A tryptophan sat in the middle of our site, among aromatic and charged neighbours. It belonged to our target, bacterial holo-[acyl-carrier-protein] synthase, and facing it was a nanobody.

Our target: MIGIDIVEIERIASILQRYGDKFLRRVFSEEEIALYKNHKKRVSFLAGRFAVKEAVMKALGRYISWDRIEILGEEKPYANIEGKTGIPLMLSISHTKTLAVAVAIVSDHPLTADTRR

Our starting binder: QVQLVESGGGMVQPGGSLRLSCAASGFTFDEIDMSWVRRAPGKGPEWVSYIQGIVGKPIYADSVKGRFTISRDNAKNTLYLQMNSLKPEDTALYYCARIKNYRIGGVDYWGQGTQVTVSS

Backbone model:
Amino acid sequence: MIGIDIVEIERIASILQRYGDKFLRRVFSEEEIALYKNHKKRVSFLAGRFAVKEAVMKALGRYISWDRIEILGEEKPYANIEGKTGIPLMLSISHTKTLAVAVAIVSDHPLTADTRR
Amino acid sequence: QVQLVESGGGMVQPGGSLRLSCAASGFTFDEIDMSWVRRAPGKGPEWVSYIQGIVGKPIYADSVKGRFTISRDNAKNTLYLQMNSLKPEDTALYYCARIKNYRIGGVDYWGQGTQVTVSS
Repeated sequence: MIGIDIVEIERIASILQRYGDKFLRRVFSEEEIALYKNHKKRVSFLAGRFAVKEAVMKALGRYISWDRIEILGEEKPYANIEGKTGIPLMLSISHTKTLAVAVAIVSDHPLTADTRR
Repeated sequence: QVQLVESGGGMVQPGGSLRLSCAASGFTFDEIDMSWVRRAPGKGPEWVSYIQGIVGKPIYADSVKGRFTISRDNAKNTLYLQMNSLKPEDTALYYCARIKNYRIGGVDYWGQGTQVTVSS
């Protein structure tokens, strides 16, 4: 029902320095990469988007490949999961100088909730 | 010439622990997804646990969650499976497996296996 994750920004910086595009393509979809590529604080932004994917998996209680959890939107992030839109998740991301923190909450609105197993 | 060599199996009483190791060579270990698969007597292969290359996220079958821990040491090219609270149904031949392609899945190389027997 609820997931939280905390990611050290320097961990993401180290992975990005070592693996570059291999890391990006493992974690992010092509649409996410296109959205993110010119972001001013790229490492911190990527850490936040990675953290929310982890929070989403915790909230749903199952494994989903990171690149199949698309976090889109700039000011109000939202999720497309495994190609499906309208997933009832509430998302929030925050940063310090060193940490990215993300929360994902499954909505209590059961409109399409029964189709997700 | 990919090689995967498992070790650490043995006999243990129910509730006991074992740590399996898999020494890997012949490929860029830290980028490749790895898995443990087991085969119980008279049964087909059963996926146990998976660990991604690069980021290193572990994933578990429901039957072993909370009891088993997969890990990797990329400096030593070694995959591990820490097995706690062992049950008789965990008795199986355990294989270290390399994943061909993380998007499609599937094993392209196996080790010889290491036997785990849980009995009183």

Every structure and outcome here came from computation, with no affinity ever measured. Numbering runs sequentially along each chain.

At the start, the binder's CDR1 paired Asp30, Glu31 and Asp33 with target Arg18, Lys22 and Arg26. CDR2 covered that tryptophan, Trp66, and its aromatic neighbours, while CDR3 reached target Arg25, Arg26 and Asp67. We compare each mutant with the best design up to that point, the current lead.

## Mutant 1

With Q52E+P58M, predicted binding appeared enhanced. Binder Gln52 had hydrogen-bonded to target Tyr63. Glutamate, similar in shape but negative, instead formed a salt bridge with target Arg26 and stayed against Trp66. The binder's Val55 backbone also gained a hydrogen bond to target Arg11. Position 58 made no lasting contact either way, so the new charge seemed the likelier cause, though it was never isolated. This became the current lead.

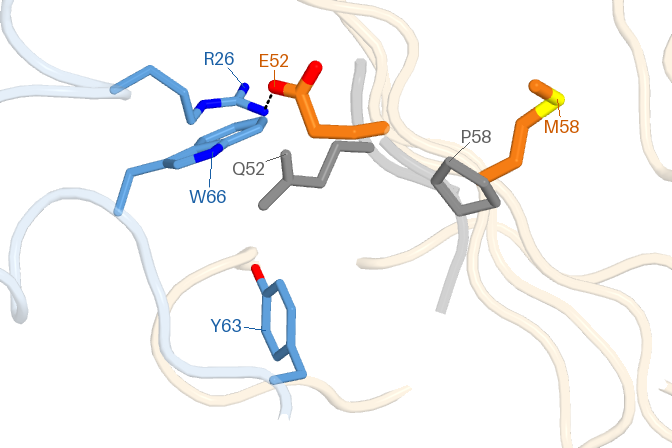
Q52E+P58M near target Arg26, Tyr63 and Trp66, with old side chains gray, new ones orange and target residues blue. Each close-up shows one of several predicted models, with close polar atoms joined by dashes; only those that persist from model to model count as bonds in the text.

## Mutant 2

For E31I+Y102H+G106N, the predicted effect was strongly unfavorable. Binder Glu31 had paired with target Lys22, which isoleucine could not do. In CDR3, Tyr102 had touched target Arg25 and Arg26, while Gly106 had no stable partner. No reliable pose emerged to tell us which replacement mattered.

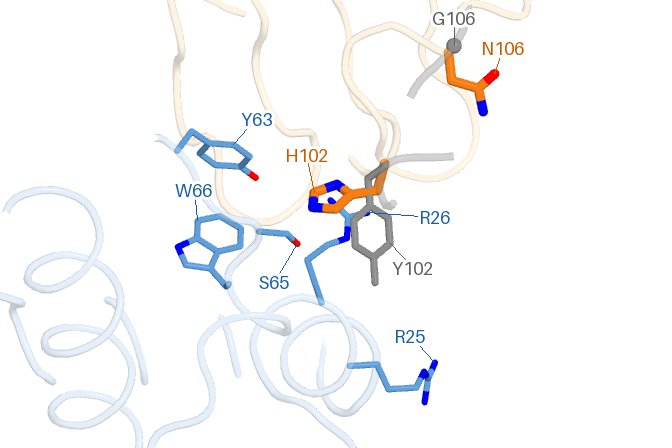
Y102H+G106N, overlaid on the earlier pose, near target Arg25, Arg26 and Tyr63.

## Mutant 3

Should I54L+Y102S+R103S be made, the prediction ran, recognition would deteriorate sharply. Binder Ile54 had nestled among target Tyr19, Lys22, Phe23 and Arg26. Leucine shifted its branching, while the serines removed a ring resting on target Arg26 and a charge paired with Asp67. Any could have mattered, since the mutant's placement was uncertain.

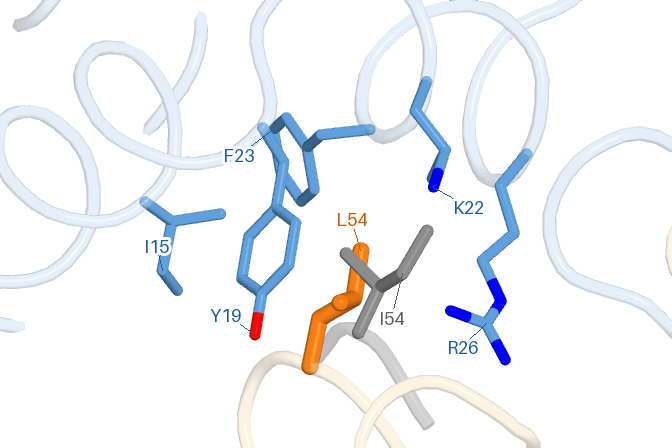
I54L beside target Tyr19, Lys22 and Phe23.

## Mutant 4

I54R+R103K was a large loss for predicted binding. No dependable complex emerged. Arginine at binder position 54 would have brought positive charge beside target Lys22 and Arg26, suggesting repulsion. Lysine at 103 kept the charge that suited target Asp67, but with shorter reach.

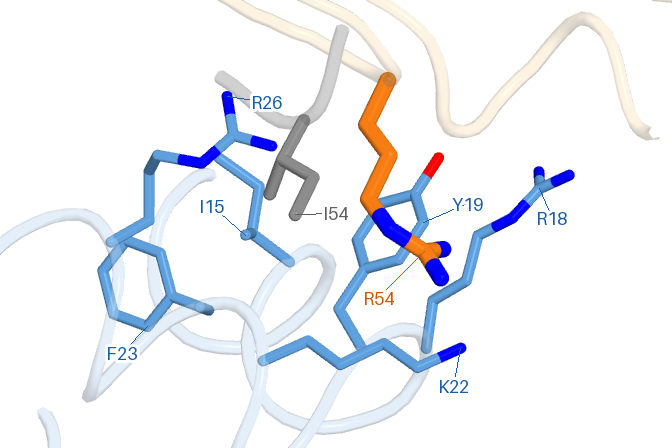
I54R, overlaid on the earlier pose, near target Lys22, Phe23 and Arg26.

## Mutant 5

In the presence of E31Y+I59T, modelled binding appeared greatly diminished. Tyrosine removed the charge facing target Lys22, and threonine offered less hydrophobic surface where binder Ile59 had leaned on target Tyr63. Both were plausible costs, but the new contacts were unresolved.

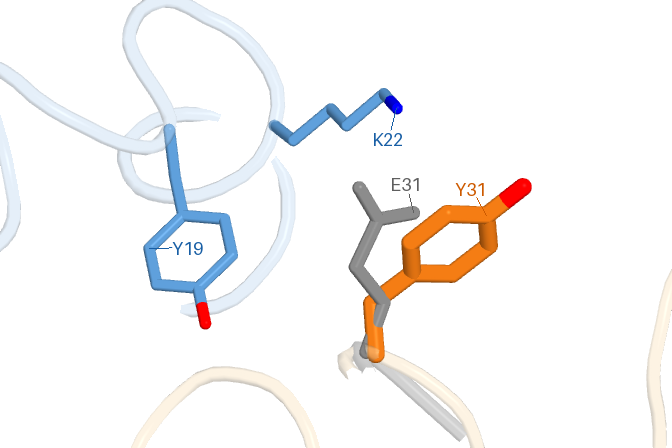
E31Y, overlaid on the earlier pose, beside target Tyr19 and Lys22.

## Mutant 6

The computed effect of D30L+E52M was highly unfavorable. Binder Asp30 had formed a salt bridge with target Arg18 and a hydrogen bond with Tyr19, while binder Glu52 had paired with target Arg26. Hydrophobic side chains could supply none of these, perhaps explaining why no convincing pose was found.

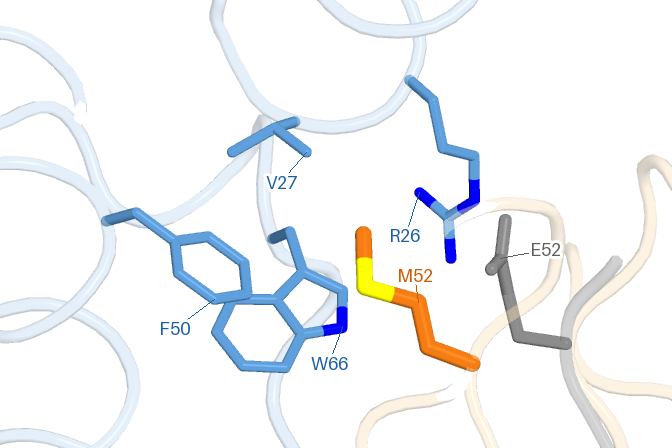
E52M near target Arg26, Phe50 and Trp66.

## Mutant 7

Were E31Y+I54M+V55Y made, recognition was expected to deteriorate badly. Binder Val55 had fitted against target Phe23, Phe50 and Trp66, where tyrosine may have been too bulky. But the mutant also gave up the acid facing target Lys22 and the branched shape at 54, and it could not be placed reliably.

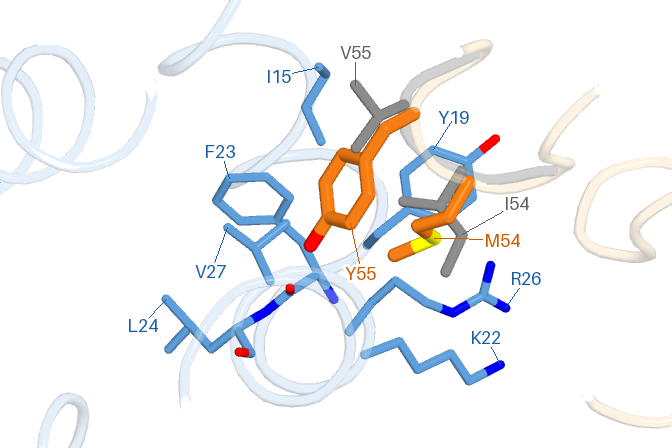
I54M+V55Y, overlaid on the earlier pose, near target Tyr19, Phe23 and Val27.

## Mutant 8

E52Q+K57G was a heavy loss for predicted binding. Binder Gln52 still touched target Trp66 but lacked the salt bridge to Arg26. Binder Lys57 had lain along target Met57, Tyr63 and Trp66, its charged tip meeting target Glu54, whereas glycine only grazed that surface. New contacts from binder Tyr50 to target Tyr63 apparently could not compensate.

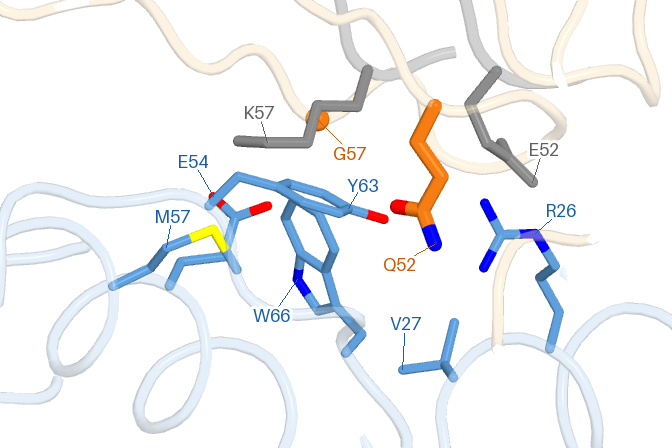
E52Q+K57G with target Arg26, Glu54, Tyr63 and Trp66.

## Mutant 9

With E31Y+E52D+K57F present, computed binding appeared much weaker. The aromatic replacements removed charges paired with target Lys22 and Glu54, and aspartate may have been too short to reach target Arg26. Without a trustworthy pose, these remained inferences.

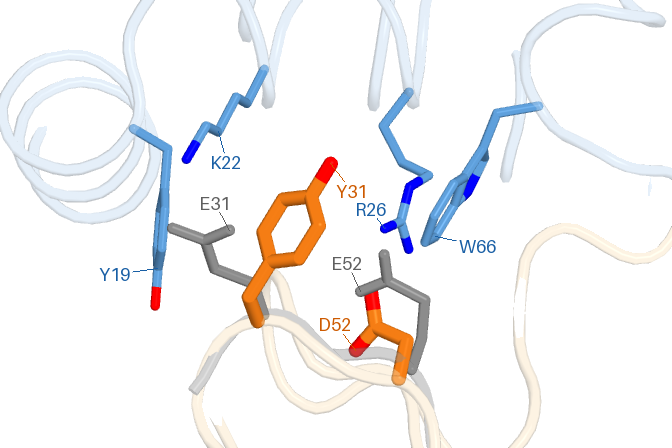
E31Y+E52D, overlaid on the earlier pose, near target Lys22, Arg26 and Trp66.

## Mutant 10

For Y102H+G106N, the predicted effect was favorable. Histidine stayed against target Arg26 and hydrogen-bonded to it, replacing tyrosine's bond to the target's Arg25 backbone. Binder Asn106 found no regular partner. Elsewhere, binder Glu52 gained hydrogen bonds to target Tyr63 and Trp66, and binder Ile104 settled against that tyrosine. Binder Ile54 and Arg103, however, let go of target Arg26 and Asp67, respectively.

This became the current lead. It differed from mutant 2 only in keeping binder Glu31, which singled out E31I as the damaging replacement there.

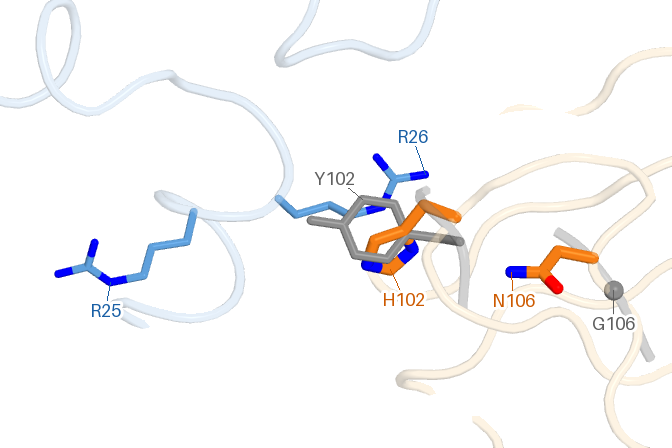
Y102H+G106N with target Arg25 and Arg26.

## Mutant 11

Should D30Q+Y50W+E52V be made, recognition was predicted to deteriorate steeply. The new side chains touched target Tyr19, Tyr63 and Trp66, respectively. But the salt bridges and hydrogen bonds of both binder acids vanished, and binder Ile104 left target Tyr63. Packing alone seemed a poor substitute for pairing with target Arg18 and Arg26.

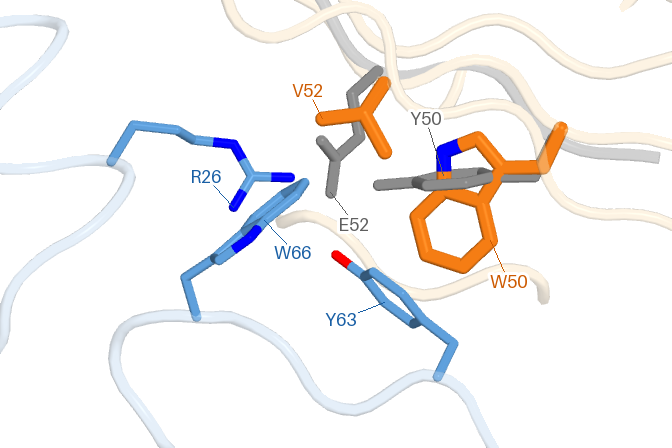
Y50W+E52V near target Arg26, Tyr63 and Trp66.

## Mutant 12

I32Y+Y50V+H102Y was a gain for predicted binding, and became the current lead. Binder position 32 made no persistent contact before or after. Valine at 50 gave up a faint touch on target Arg26 and Tyr63, and the restored binder Tyr102 rested on target Arg26 without histidine's hydrogen bond. These contacts did not explain the gain.

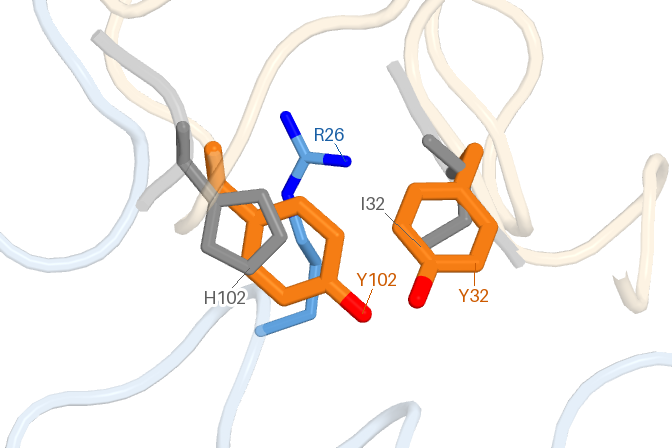
I32Y+H102Y with target Arg26.

## Mutant 13

In the presence of D30M+E52T, modelled binding appeared severely diminished. Again the acids facing target Arg18 and Arg26 were removed together, and no credible pose emerged. Threonine, though polar, was probably too short to reproduce glutamate's hydrogen bonds to target Tyr63 and Trp66.

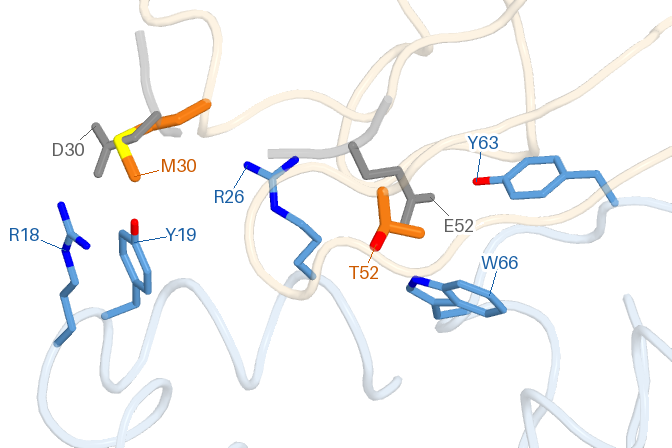
D30M+E52T with target Arg18, Arg26, Tyr63 and Trp66.

## Mutant 14

The computed effect of I99V+K100L was unfavorable. Neither CDR3 position consistently touched the target, before or after. Yet binder Ile104 lost target Tyr63 while binder Ile54 regained target Arg26, suggesting an indirect effect through loop shape.

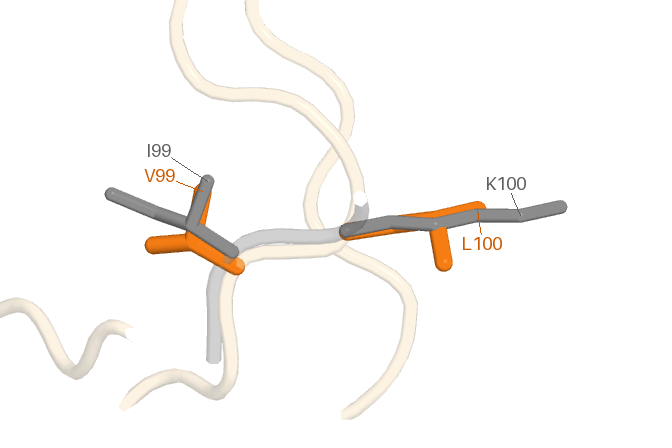
I99V+K100L, with no target residue near enough to draw.

## Mutant 15

Were D30S+V55K made, recognition was expected to deteriorate drastically. Serine removed the charge paired with target Arg18. Lysine would have put a charge among target Phe23, Phe50 and Trp66, close to the positive Arg11. Either could have hurt, and the pose remained undetermined.

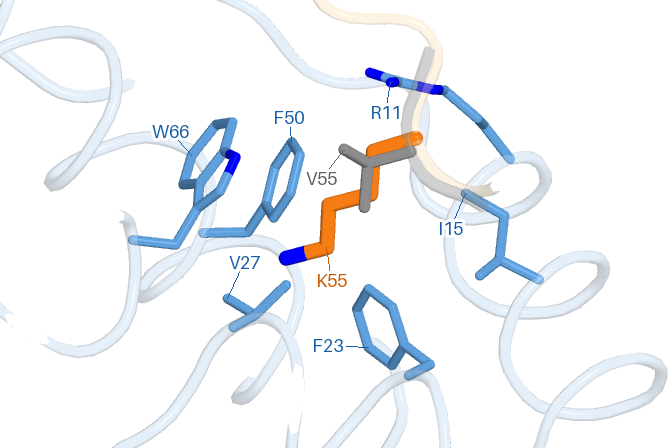
V55K, overlaid on the earlier pose, among target Arg11, Phe23, Phe50 and Trp66.

## Mutant 16

K57H+R103K was a major loss for predicted binding. Histidine still lay against target Tyr63 and Trp66, but lost target Met57 and the salt bridge to Glu54. Binder Arg103 had been pairing with target Asp67 again in the current lead, whereas lysine held no stable contact. Reach, as well as charge, seemed to matter.

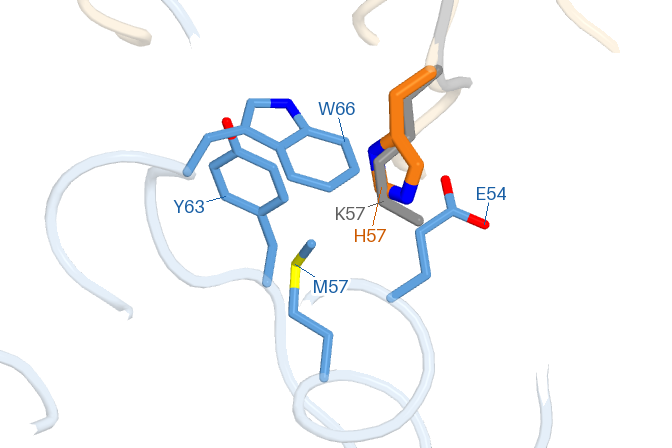
K57H with target Glu54, Met57, Tyr63 and Trp66.

## What the predictions favored

Our best design was mutant 12, predicted to bind far better than the start. Its net replacements were I32Y+Y50V+Q52E+P58M+G106N.

Its sequence: QVQLVESGGGMVQPGGSLRLSCAASGFTFDEYDMSWVRRAPGKGPEWVSVIEGIVGKMIYADSVKGRFTISRDNAKNTLYLQMNSLKPEDTALYYCARIKNYRIGNVDYWGQGTQVTVSS

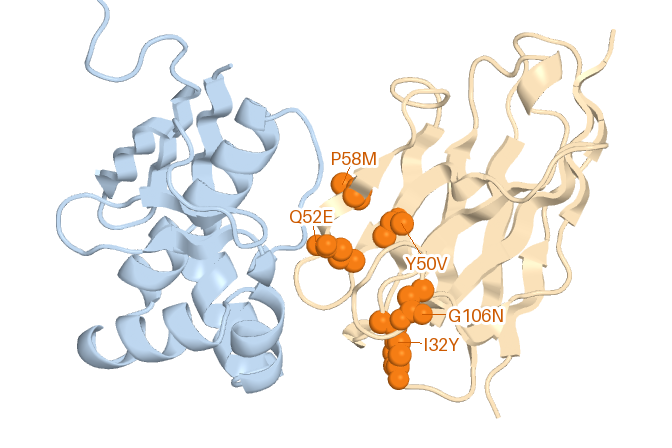
The final complex, with the target pale blue, the binder pale orange and side chains differing from the start as orange spheres.

So what did this target want? The predictions favored acids facing its positive residues: binder Asp30 at target Arg18, Glu31 at target Lys22, and Asp33 and Glu52 at target Arg26. The evidence was cleanest for Glu31, while Asp33 was never varied.

They also favored compact hydrophobic side chains, binder Ile54 and Val55, against the aromatic patch, with binder Ile59 and Ile104 on target Tyr63. Long positive side chains at binder positions 57 and 103 reached target Glu54 and Asp67, although one improved design did without the latter pairing. At binder position 102, either tyrosine or histidine could rest on target Arg26.

Most replacements came in groups, so individual blame remained uncertain. Still, the predictions argued against neutralizing the binder's acids, putting charge or bulk at positions 54 and 55, or giving up the long, charged reach of Lys57.